Q: The target is UPF0235 protein PHYC_00825, from Phycisphaerae.

Target sequence: MRVKIEEEAKSRGSPPACRLSVKVVPGSRKSQIVGVLGDRLKIKVAAPPEDGRANRAMCELLAGALGISSRGVSVIAGLTHPEKTVRVEGLTGPQVRTRLGV

Starting nanobody, numbered sequentially: QVQLQESGGGLVQPGGSLRLSCAASGDTSSILSMGWYRQAPGHQRELVAVKHVAILGRYTESVKGRFTISRDNARKMVYLQMNSLKPEDTAVYYCNALRVTRRGGRYPAKEYWGQGTQVTVSS

A: All structures and binding outcomes here are computed, not measured.

Q: What does I55V+E111D do?

A: It is predicted to improve binding and becomes the running best. In CDR2, the shorter Val55 keeps its contact with target Ile33 but gives up target Leu100. CDR3 position 111 has no steady contact before or after, so the contacts don't explain the gain.

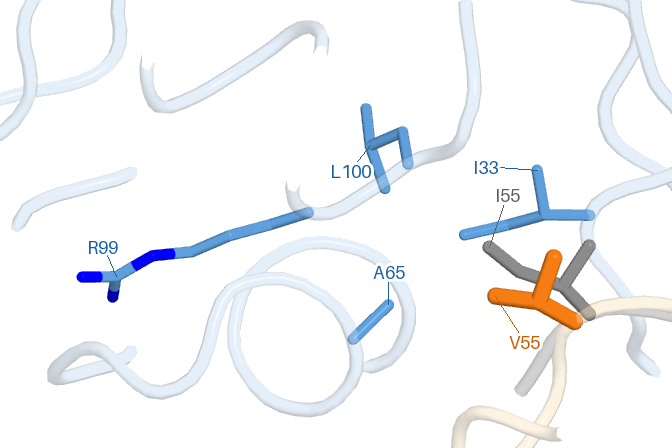
I55V near target Ile33 and Leu100, with the old side chain gray, the new one orange and target residues blue. The close-ups each come from a single predicted structure, whose polar contacts are dashed; a bond that most other predictions lack is treated as absent in the text.

Q: What about A109G, in CDR3?

A: This ranks better and is kept. Both residues only graze target Arg99, but binder Leu32 gains contact with target Gly67, and binder Arg106 with target Pro15. Glycine's flexibility may let the loop settle more comfortably.

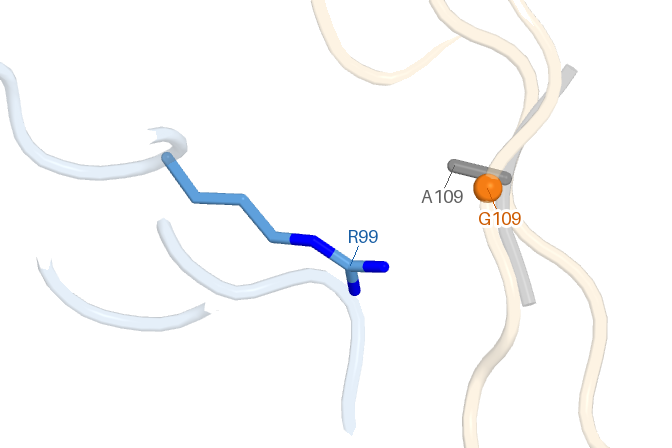
A109G near target Arg99.

Q: And A54Y+L56A+R58T+P108V?

A: It ranks far worse and is dropped. No reliable pose emerges. The edits touch binder Ala54 and Leu56, which form backbone hydrogen bonds with target Ile33, along with Arg58, which rests on target Gly101, and the peripheral Pro108. None can be blamed individually.

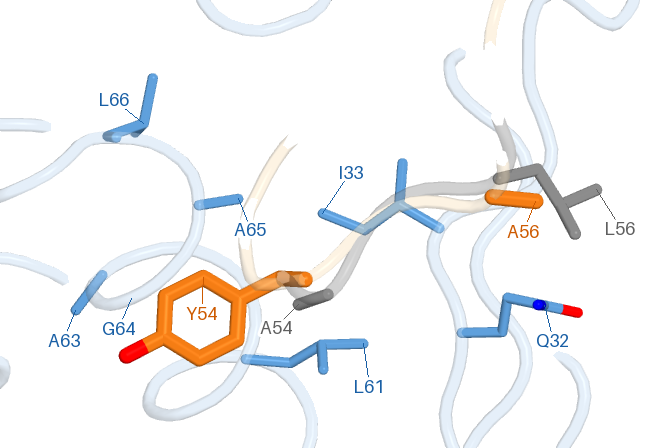
A54Y and L56A overlaid on the earlier pose, near target Gln32, Ile33 and Leu61.

Q: What does L56A do alone?

A: It ranks about the same, so Leu56 stays. Alanine loses the packing against target Gln32 and Val34 but keeps the backbone hydrogen bond with target Ile33. The main chain seems to matter more here than the side chain.

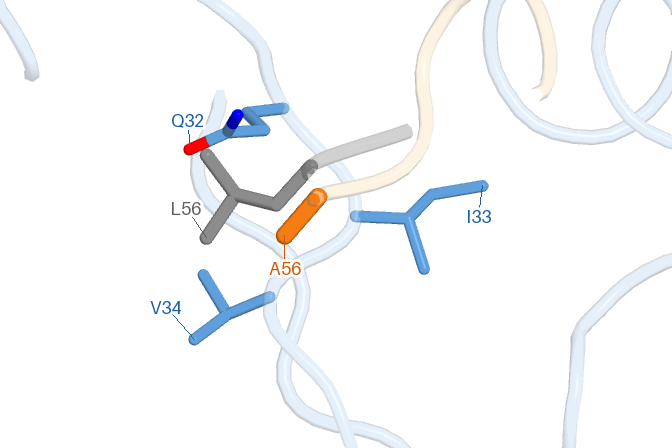
L56A beside target Gln32, Ile33 and Val34.

Q: How does L32I+H52N+A54Y fare?

A: The variant is predicted to improve binding, and all three edits carry forward. Tyr54 keeps the backbone bond to target Ile33 and spreads its packing from target Leu61 to Gly64 and Ala65, whose tiny side-chain footprint plausibly leaves room for a ring. Asn52 hydrogen-bonds to the backbone of target Ala65 and Arg99, where histidine bonded only to Arg99. In CDR1, Ile32 retains only target Ala65.

The pose also shifts: framework Tyr37 and Leu47 reach target Thr98 and Gly101, while some CDR3 contacts disappear. No single edit can take the credit.

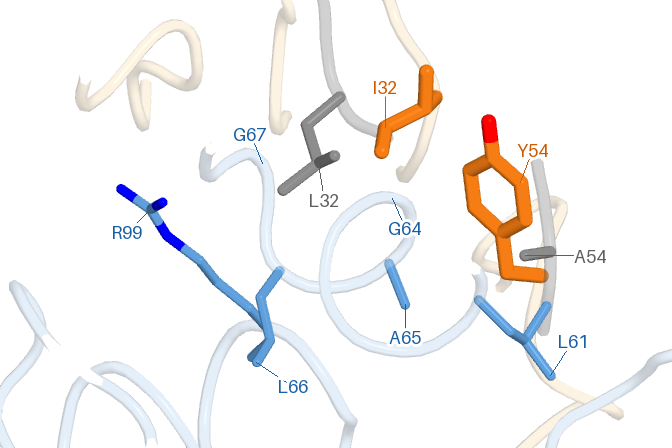
A54Y and L32I near target Leu61, Gly64, Ala65 and Arg99.

Q: What happens with V50L?

A: It ranks better and becomes the running best. Valine at this CDR2 position hardly reached target Gly101, whereas leucine packs against target Leu100. The extra length probably bridges a gap between two hydrophobic surfaces.

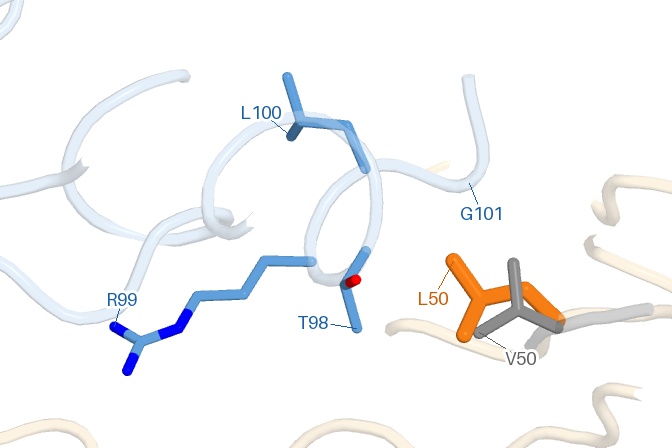
V50L near target Leu100 and Gly101.

Q: And G109A?

A: Restoring alanine is predicted to impair binding, so glycine stays. In the running best, Gly109 has a backbone hydrogen bond with target Gly67. Alanine loses it, and the pose shifts, trading the Tyr37 and Leu47 contacts for packing by binder Ile32 and Val100. Even a methyl group may obstruct this close approach.

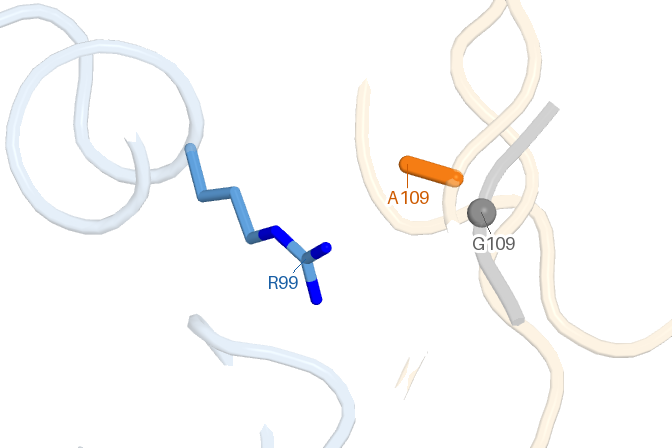
G109A near target Arg99, with the old binder overlaid on the new pose.

Q: What comes of I32F+L50F+R58A+G109Y?

A: It ranks far worse, without a credible pose, and is discarded. Rings replace the lightly touching Ile32, the well-placed Leu50 and Gly109. Alanine also removes the Arg58 side chain, which hydrogen-bonds to the backbone of target Gly101. Crowding at 109 would fit the alanine result, but is not isolated here.

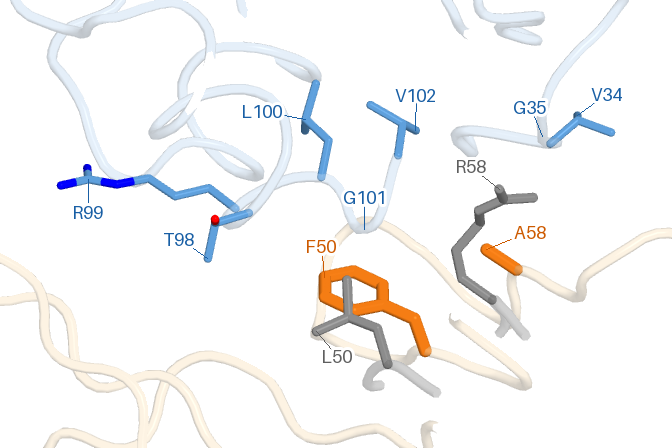
L50F and R58A near target Leu100 and Gly101.

Q: How about Y54L+L56D+Y107P+P108G?

A: This is predicted to impair binding severely, and nothing is kept. With no trustworthy pose, only the old contacts offer clues. The edits remove the Tyr54 ring from the target helix, put a charge beside target Val34, and alter two CDR3 residues that lay against target Ile68.

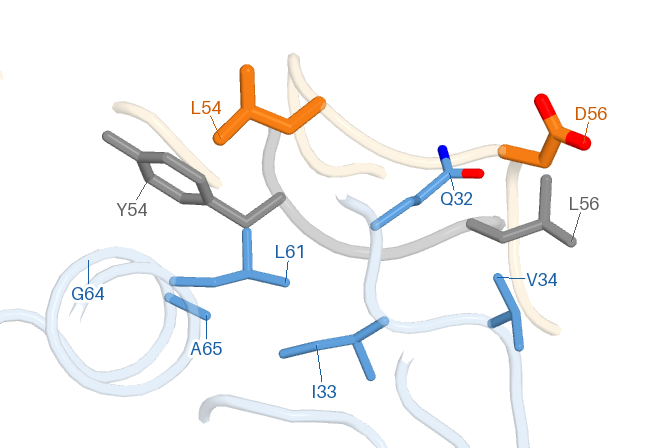
Y54L and L56D overlaid on the earlier pose, near target Ile33, Val34 and Leu61.

Q: What does M34V+V53I+Y107P+P108I do?

A: It ranks better and takes over as the running best. Pro107 keeps target Ile68 and exchanges target Gly90 for Ser69, while Ile108 touches less than proline did. Binder Val100 gains target Gly67, and binder Arg106 loses a backbone bond to target Ser69. Binder positions 34 and 53 make no steady contact. Better loop shape or internal packing is possible, but the contacts give no clear explanation.

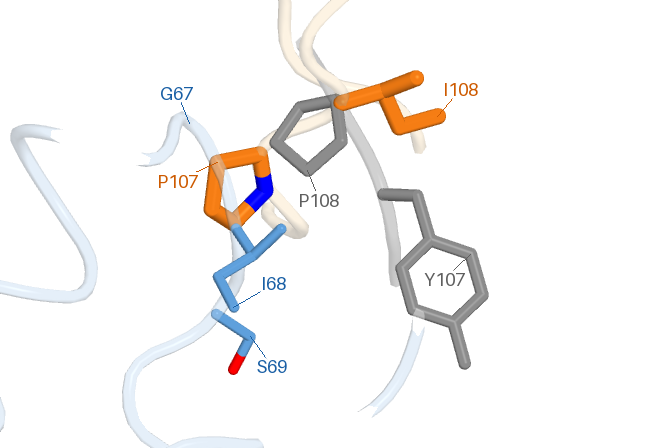
Y107P and P108I near target Gly67, Ile68 and Ser69, with the old binder overlaid on the new pose.

Q: And S33W+R58Q+G109L?

A: The variant ranks far worse and is set aside. Its placement is too uncertain to interpret. Tryptophan adds bulk where binder Ser33 skimmed target Arg99, and glutamine shortens the side chain that reached target Gly101. Leucine may crowd position 109, whose backbone bonds to both target Gly67 and Arg99.

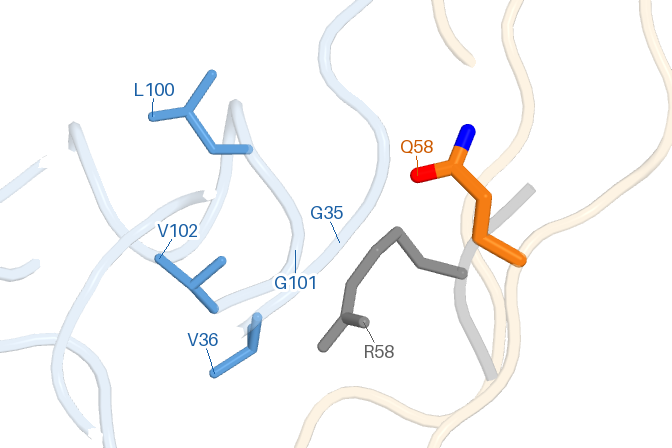
R58Q overlaid on the earlier pose, near target Leu100 and Gly101.

Q: What about L50S+Y54F+R58Y+P107R?

A: It is predicted to impair binding, so the running best stands. Phe54 preserves tyrosine's contacts, and Arg107 gains a salt bridge with target Glu60. However, Ser50 loses the packing on target Leu100, and Tyr58 loses the hydrogen bond to target Gly101. Those losses likely outweigh the additions.

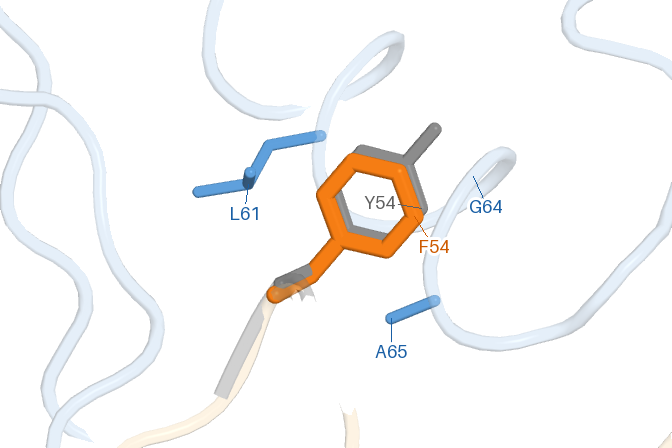
Y54F against target Leu61, Gly64 and Ala65.

Q: How does L50T+V55R+G109L fare?

A: It ranks far worse, yields no dependable pose and is dropped. Polar threonine and charged arginine replace hydrophobic residues that sat against target Leu100 and Ile33, and position 109 again gains a side chain. Any of these could be responsible.

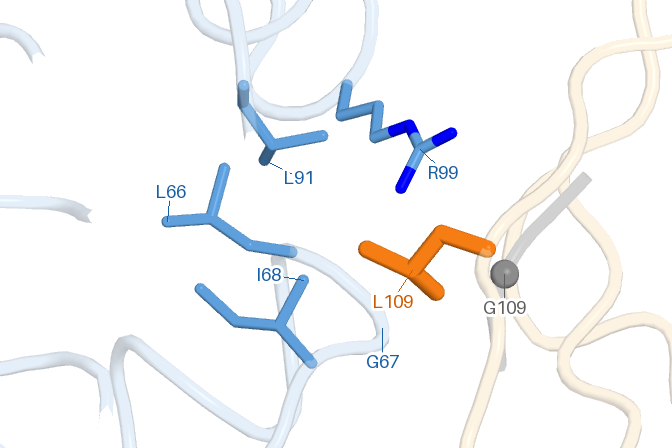
G109L overlaid on the earlier pose, near target Gly67 and Arg99.

Q: And P107R+I108V?

A: Predicted binding is essentially unchanged, and neither edit is adopted. Arg107 again pairs with target Glu60 and lies along target Ala63, Gly64, Gly67 and Ile68. Val108, like isoleucine, just brushes target Gly67, while binder Asn52 loses packing on target Ala65. The cost of ordering and desolvating arginine may offset its new contacts.

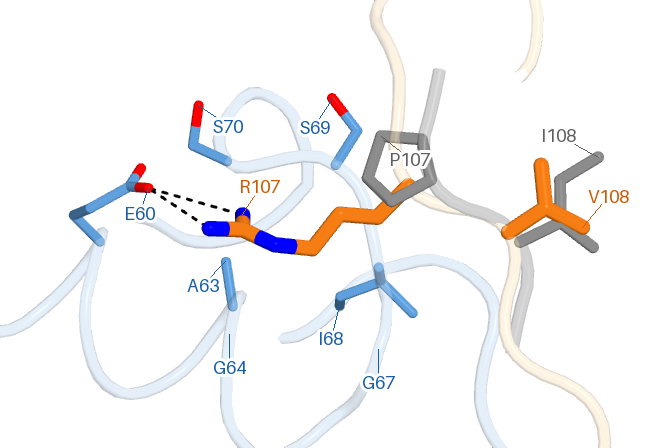
P107R and I108V near target Glu60, Gly67 and Ile68.

Q: What happens with L50V+L56T+L98G+G109D?

A: The variant is predicted to impair binding sharply and is discarded. No convincing pose is found. It reverses the favorable edit at 50, replaces the leucine lying on target Gln32 and Val34, and strips CDR3 Leu98 of the side chain that met target Arg99. It also puts a charge at the closely fitted position 109. The effects cannot be separated.

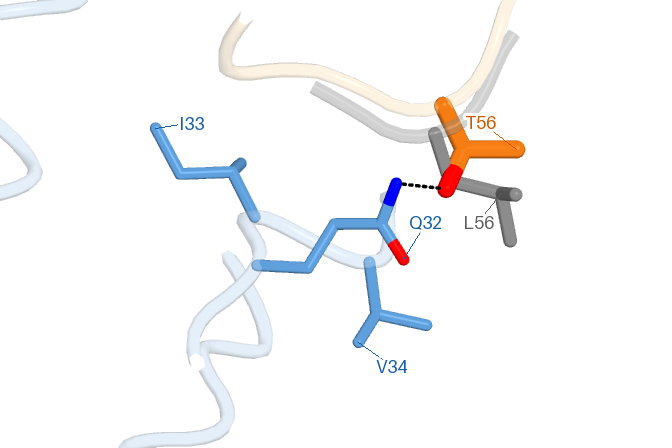
L56T near target Gln32, Ile33 and Val34.

Q: What about V55I+L56P+R58L+D111E?

A: It ranks far worse, so none of it is retained. Ile55 regains target Leu100, and Glu111 keeps the salt bridge that Asp111 now makes with target Arg99. But Pro56, lacking an amide hydrogen, loses the backbone bond to target Ile33. Leu58 cannot hydrogen-bond to target Gly101 as arginine did, and binder Asn52 loses its bond to target Arg99. These missing bonds are the likeliest cause.

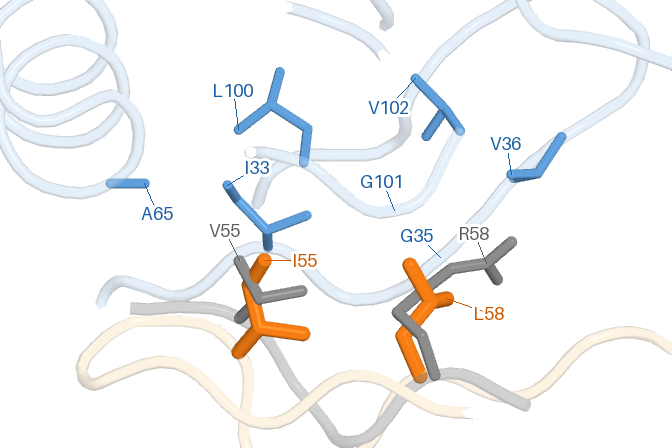
R58L and V55I near target Ile33, Leu100 and Gly101.

Q: And N52W?

A: It ranks worse, and asparagine stays. Tryptophan adds packing on target Ile33 and Leu100 and still bonds to the backbone of target Arg99, but loses the hydrogen bond to target Ala65. Binder Tyr54 also loses its backbone bond to target Ile33 and its packing on target Leu61 and Gly64. The large ring seems to displace its neighbor.

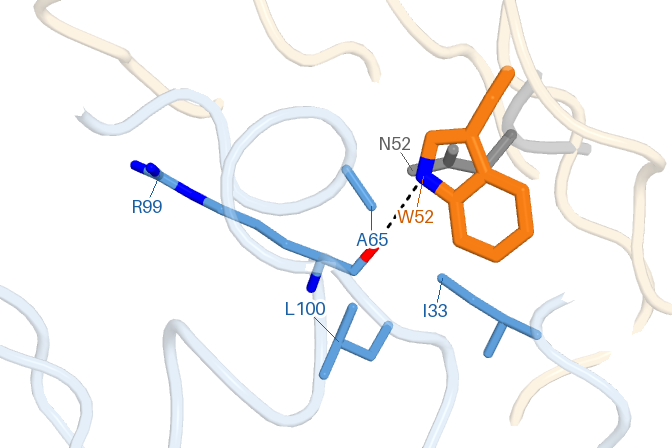
N52W among target Ile33, Ala65, Arg99 and Leu100.

Q: Which design is best overall?

A: The one completed by M34V+V53I+Y107P+P108I, which ranks far better than the start and has a confidently predicted interface. It also carries L32I+V50L+H52N+A54Y+I55V+A109G+E111D.

Final sequence: QVQLQESGGGLVQPGGSLRLSCAASGDTSSIISVGWYRQAPGHQRELVALKNIYVLGRYTESVKGRFTISRDNARKMVYLQMNSLKPEDTAVYYCNALRVTRRGGRPIGKDYWGQGTQVTVSS

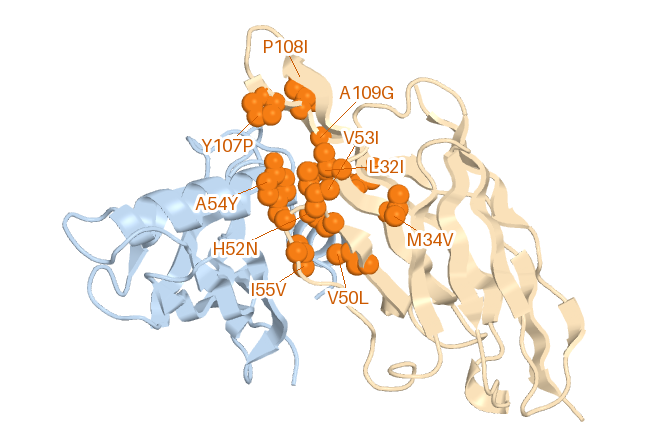
The final complex, with the target pale blue, the binder pale orange and side chains that differ from the start as orange spheres.

Q: What does this target want from a binder?

A: The predictions favor a CDR2 whose backbone at 54 and 56 pairs with target Ile33, and glycine at CDR3 position 109, close against target Gly67 and Arg99. They also favor leucine at 50 to reach target Leu100, and a compact polar residue at 52 to bond with the target backbone.

With less direct evidence, they favor an aromatic ring at 54 over target Leu61, Gly64 and Ala65, a small hydrophobic residue at 55, and arginine at 58 for target Gly101. Binder Leu98 and Asp111 meet target Arg99, while framework Tyr37 and Trp113 cover target Thr98. Positions 107 and 108 allow some variety, and 56 accepts alanine.

The predictions argue against a side chain at 109, tryptophan at 52, shorter residues at 50 and probably proline at 56. Extra contacts appear to be a poor trade when they cost hydrogen bonds to the target's backbone.